# Minibinder design against a DUF4390 domain-containing protein

The target is a DUF4390 domain-containing protein from Gammaproteobacteria.

Target sequence: MGFIMPSCLKHKRLGIITLLFSLSSQQVCSAEFAASIPHVNITLQGSNHELNADIVYRLSPIAKEALENGIPLNWSVHIKIQQAGIFYDTTITESILSYQMQNHALLNLYSVEQAEPSSKNMFSSLTAALNYMSTLRNFHLIDQRLLQSGIKYLVAIRIQFNRETLPTPLRPMSYFNPQWALSSPWTLWQLQN

Starting binder sequence: MTRREEILEKMRDNVADMPGPIKEAFLKVIDALRDFNDLPTMKFQIKNFEYMYEENKDDMTDEGREKFKEFIENFKELYELVKEEQ

In silico complex, binder last:
């Protein structure tokens, strides 16, 4: 029953009754299929801070099979600029880039669709479609003139797989099955002002 | 009671003895199936439950295995009913 334990549990001895005792525990572990952001570079072009990032997506067997069955998969890239505070950090801006991937089996093509700016791009392979979603180049973060001297700023980045865009009968189990744990953790980077 | 509602009630009976959080997840799946008619998605979900059974059968009680198998067979019956209605 790989659907009921957190994603990093490797050896499960689950009866249906025994299974429910396992669900009462909270576990923190890295998902085998979690996305990651291995490279980030923030540059200053004129007065504009710009983000460059590389993203790695790790599609599980269940995610690949969902695509083969015509189920679209949705990710969003969340980019926050935070002001460091004495008691807590405050979000100044948030940007969200949304991607929908679909397999068009009759055409042997994958599509990646974005809403903002609106685009739809076709690819001959899953690898090519994922690579299209795997880079950010010269992404505008914030104008330097909006930053205050002596204030510490952070850039927080996360890849989120959106389980709530799955067809409704798939959603409940997607929160238990570690093969749907396709998001990344938040990654924090200092913004030099 | 419609045939669809009869099958869904059997599926609810199959999961009735599951403890709280997992029972609620299964009940939400069953509730979503009241008016869901996309056959490829249903087939995919059945396959996922078959996989769940195979991965966990050695850790189940005899009663748990029987109820889980009945749940899967009822879901397959629902699939065939929806297929006939299209």

Every structure and binding outcome described here is a computational prediction, not a measurement.

Round 1. Against the target, the M18D/I22N/D59N variant is predicted to perform on par with the starting binder, which remains the parent sequence. The polar replacements at binder positions 18 and 22 give up hydrophobic contact with target I16 and L20. At the end of helix 3, position 59 trades a salt bridge with target R13 for a backbone hydrogen bond to target T18. The pose shifts at no apparent cost, suggesting that these contacts are dispensable.

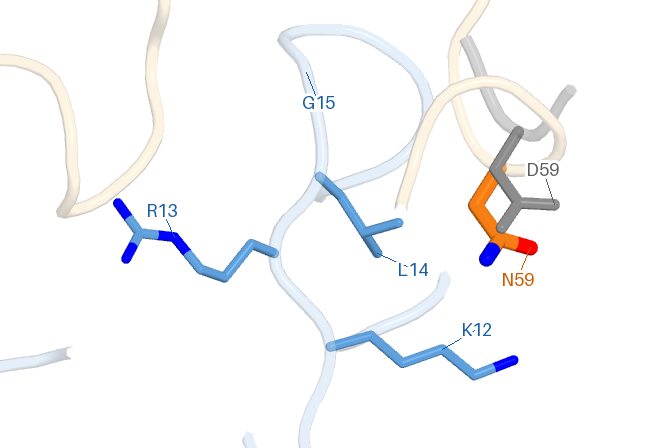
D59N beside target K12, R13, L14 and G15, with the old side chain in gray, the new one in orange and target residues in blue. Each close-up shows one of several predicted models, with close polar atoms joined by dashes; the text follows the consensus of the predictions, so the two can differ.

Round 2. Our model suggests that N48L enhances recognition of the target, and it joins the parent sequence. This helix 3 position rests against target I62 both before and after the swap, but leucine is probably a better partner than a polar amide for that hydrocarbon side chain. The pose also moves, and binder Y51 picks up a hydrogen bond to target E65.

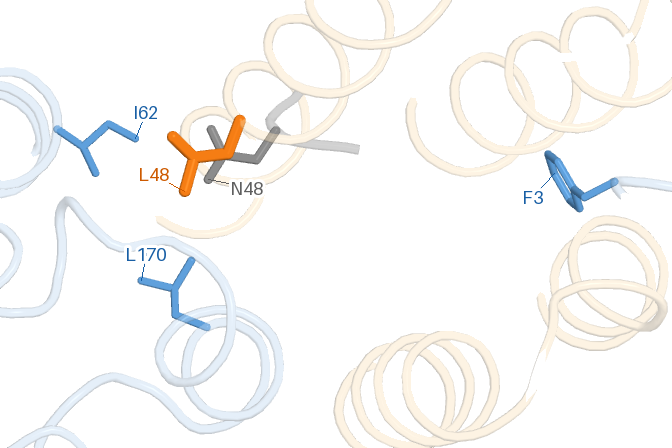
N48L with target F3, I62 and L170.

Round 3. The F26L mutant looks like an improvement in the predictions and is carried forward. Both side chains reach from helix 2 to target M173, while binder Q45 loses its hydrogen bond to the backbone of target P169. The smaller leucine may fit the methionine more comfortably, but the contacts do not explain the gain.

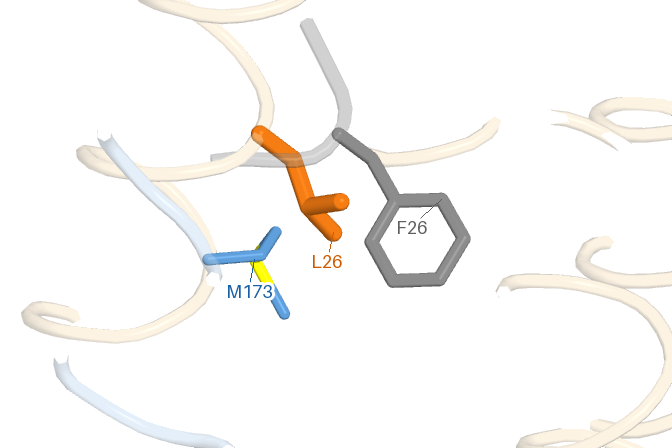
F26L with target M173.

Round 4. With R34K, the binder is expected to hold the target just as firmly, so the parent sequence stays. The swap preserves the charge at a helix 2 position where neither residue makes lasting contact with the target. The hydrogen bond from binder Q45 to target P169 returns without an evident benefit.

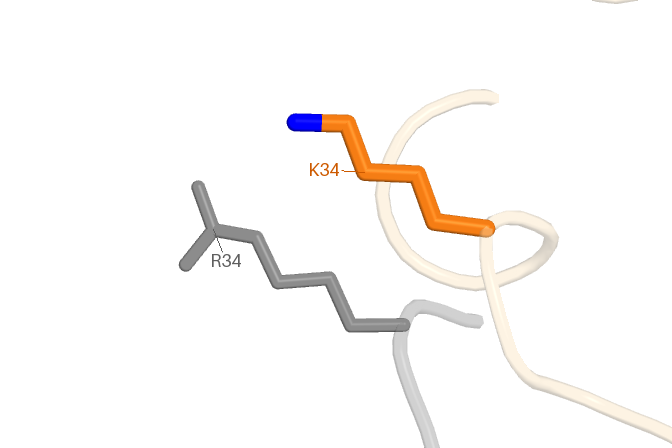
R34K, with no target residue near enough to draw.

Round 5. The A25T/Y51A/E54W variant is predicted to lose affinity and is dropped. In helix 2, T25 keeps the alanine's contact with target P172 but exchanges target F176 for M173. In helix 3, Y51A removes both a hydrogen bond to target E65 and packing against it, while position 54 stays clear of the target. Losing the tyrosine or placing a branched residue at 25 could be responsible, and this round cannot separate them.

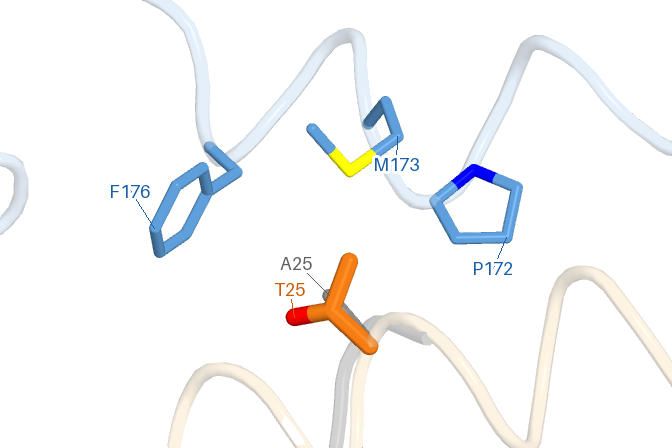
A25T with target P172, M173 and F176.

Round 6. Against the target, the modelled A25M/F49A/N56Q variant performs far worse than the parent sequence and is discarded. It has no reliable placement on the target, so only the old contacts can be read: binder A25 meets target P172 and F176, F49 meets M173, and N56 meets L19. Removing the large F49 ring plausibly leaves a gap beside M173, although the other swaps may contribute.

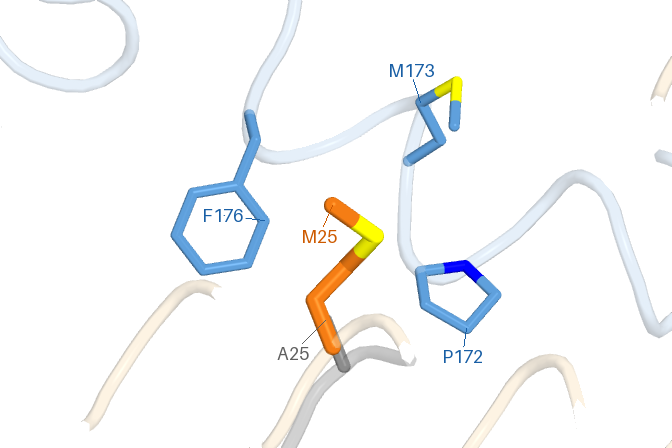
A25M with target P172, M173 and F176.

Round 7. Our model suggests that I22L, T41V and D59K together enhance recognition, and all three enter the parent sequence. In helix 2, position 22 moves from target L20 and F176 to L19 and M173. In helix 3, V41 keeps the threonine's contacts with target P167 and L170 and adds I71, as might be expected when a methyl replaces a hydroxyl beside nonpolar residues. Position 59 leaves target L19 and only grazes T18. Better hydrophobic packing is a reasonable explanation, but no single swap can be credited.

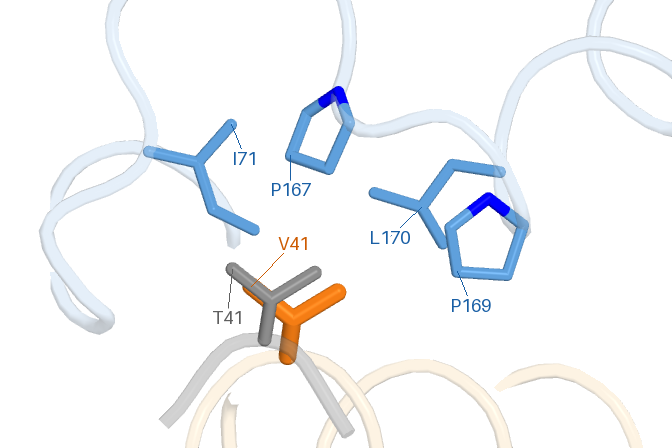
T41V with target I71, P167, P169 and L170.

Round 8. The F36I mutant looks like a step backward in the model and is not kept. From the loop between helices 2 and 3, the phenylalanine covers target P167 and P169, whereas isoleucine reaches only P169. Binder V41 also slips off target I71 and L170, and binder F44 loses target W180. Aromatic rings stack well on prolines, and this one probably helps position its neighbours too.

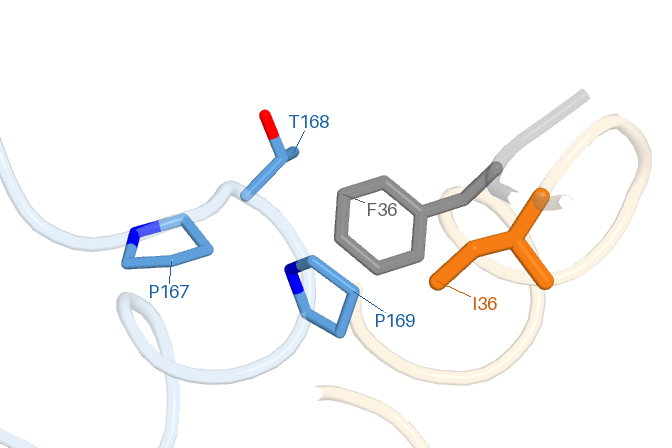
F36I with target P167, T168 and P169.

Round 9. With M18D, L48Q and M52V, the binder is predicted to hold the target about as firmly, and the parent sequence is unchanged. Binder loop position 18, previously out of contact, forms a hydrogen bond to target T18. Q48 still lies against target I62 and bonds to E65, while binder Y51 loses its own bond to that glutamate. The shorter V52 in helix 3 leaves target M173 and just brushes L19 and L20. New polar contacts may offset the lost packing.

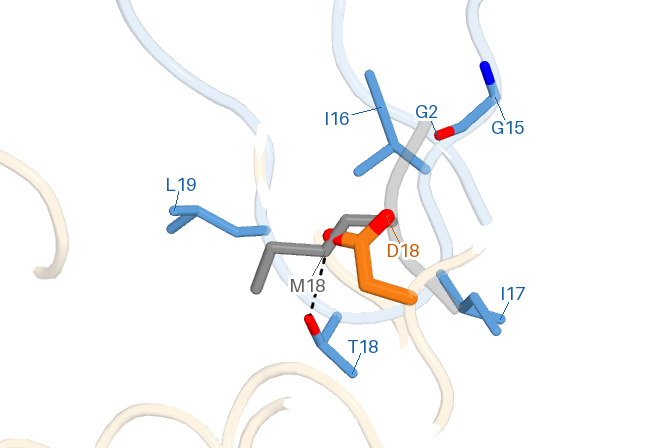
M18D with target G2, G15, I16, I17, T18 and L19.

Round 10. The A25F/L33T/N56H variant is expected to lose much of its affinity and is set aside. F25 adds target M173 to the alanine's contacts, but the pose shifts, binder L22 and L26 both lose M173, and binder P21 loses target F176. Further along helix 2, T33 scarcely reaches target P169, which leucine covered. Position 56 moves from the edge of target S22 onto S24. The rigid ring may push helix 2 out of place, and the weaker cover of P169 could matter as well.

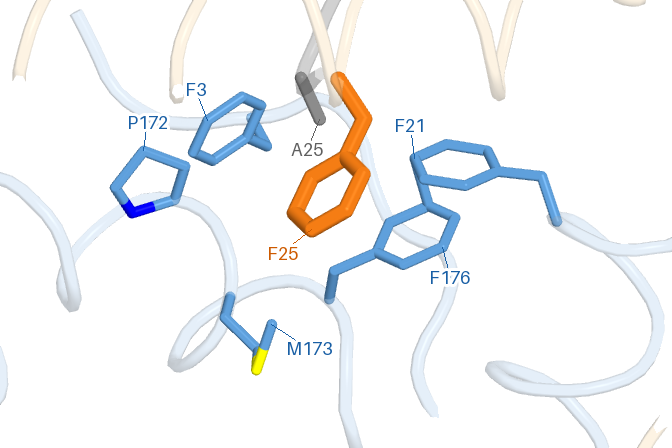
A25F with target F3, F21, P172, M173 and F176.

Round 11. Against the target, the L26R/F36M/F44A variant is predicted to perform far worse than the parent sequence, which is retained. The model cannot settle on a bound arrangement. In the parent, binder F44 sits in helix 3 among target E65, A66, N69, I71, L170 and W180, a space alanine cannot fill. The other swaps put a charge beside target M173 and remove the ring over target P167 and P169. Any of these could be damaging.

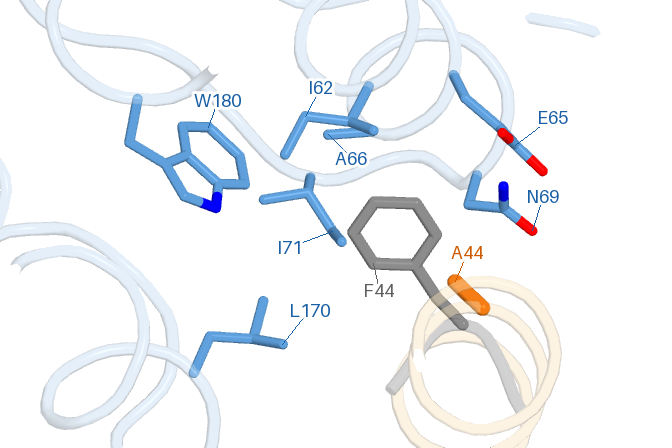
F44A laid onto the parent's pose, with target I62, E65, A66, N69, I71, L170 and W180.

Round 12. Our model suggests that K59R has little effect on recognition, so lysine stays. The lysine grazes target T18, and the arginine makes similarly faint contact with target I16, L19 and L23. Neither finds a charged partner, which fits a peripheral role for this position.

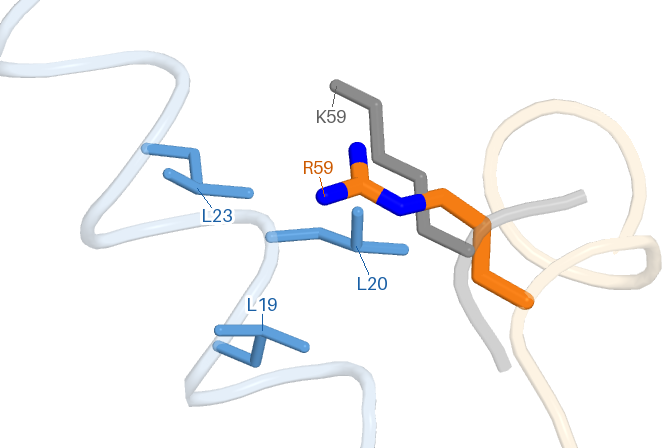
K59R with target L19, L20 and L23.

Round 13. The F36V/F44K/N56Y mutant looks like a large step backward in the predictions and is not adopted. No dependable complex emerges. Lysine would bring a charge into the largely nonpolar site of binder F44, and valine is likely too short to span target P167 and P169. The old N56 hardly reaches target S22. As in round 11, both phenylalanines go together, so their shares of the loss are unknown.

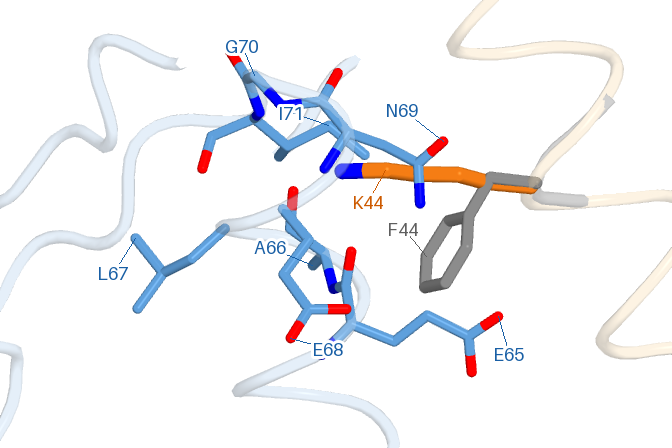
F44K laid onto the parent's pose, with target E65, A66, L67, E68, N69, G70 and I71.

Round 14. With A25M, V41T and K47R, the modelled binder holds the target about as firmly, and the parent sequence stands. M25 adds target M173 as binder L22 and L26 lose it, T41 gives up target I71, and R47 in helix 3 preserves the salt bridge to target E65. Methionine is thus tolerated at 25 in this setting, which points toward F49A or N56Q in round 6. Round 10 shows the same losses at M173, so those alone probably do not explain its result.

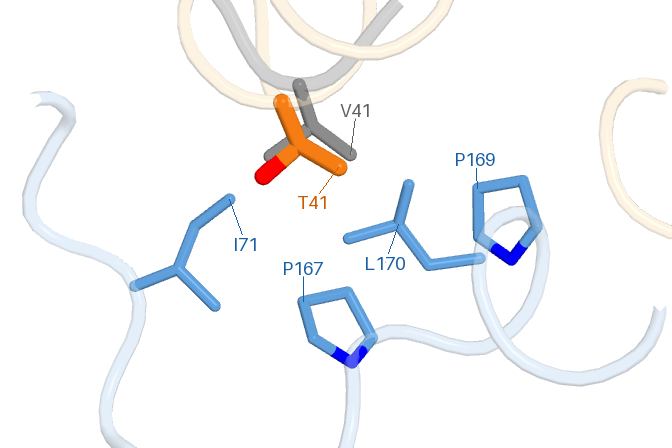
V41T with target I71, P167, P169 and L170.

Round 15. The N56F variant is predicted to keep the affinity of the parent sequence and is not taken up. The asparagine in helix 3 only skims target S22, while phenylalanine lies against target L19, S22, L23 and Q26. The extra contact brings no clear gain, perhaps because this stretch of the target is loosely held.

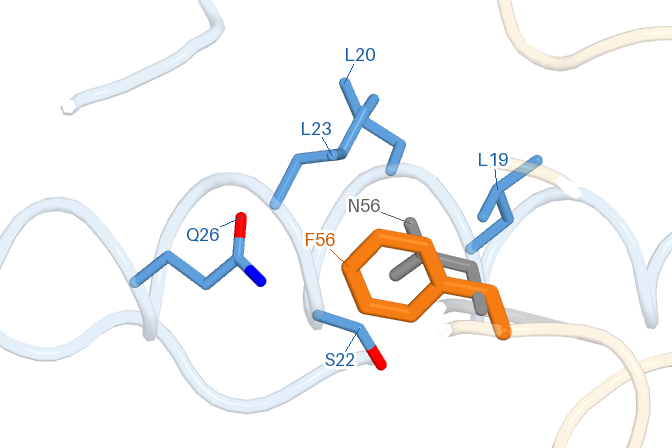
N56F with target L19, L20, S22, L23 and Q26.

The best design is the round 7 sequence, carrying I22L, F26L, T41V, N48L and D59K. It is predicted to bind far better than the starting binder, with a confidently modelled interface.

Final binder sequence: MTRREEILEKMRDNVADMPGPLKEALLKVIDALRDFNDLPVMKFQIKLFEYMYEENKDKMTDEGREKFKEFIENFKELYELVKEEQ

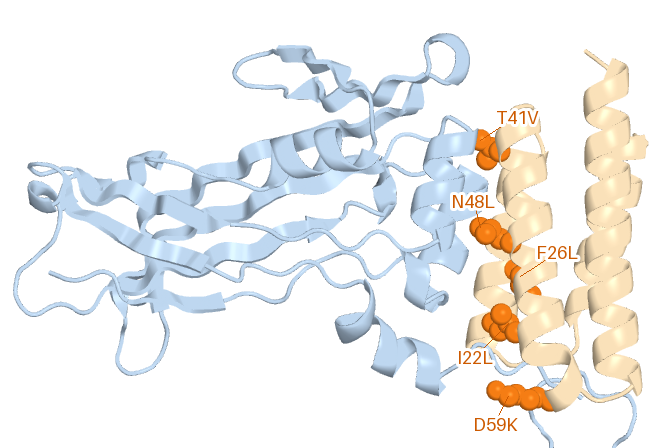
The final complex, with the target in pale blue, the binder in pale orange and side chains that differ from the start as orange spheres.

For this target, the predictions favor a mostly hydrophobic face on binder helices 2 and 3, covering the proline-rich target segment from P167 to F176 and the neighbouring patch from I62 to I71. They favor phenylalanine at binder position 36, over target P167 and P169, and keeping F44 against target I71, L170 and W180. Leucine is preferred to asparagine at 48, beside target I62, and to phenylalanine at 26, beside target M173. Binder L22, L33, V41 and F49 complete the nonpolar surface, though none is tested alone. Alanine is the safest choice at 25, with methionine tolerated. Target E65 offers a polar anchor, met by a positive residue at binder 47 and a hydrogen-bond donor such as Y51.

The predictions argue against shrinking F36 and, on the evidence of combined swaps, against cutting back F44, F49 or Y51, placing charges at 26 or 44, or putting a branched or aromatic residue at 25. Changes at binder positions 18, 34, 56 and 59 show no clear benefit of their own, even when they add contact with the target's N-terminal region.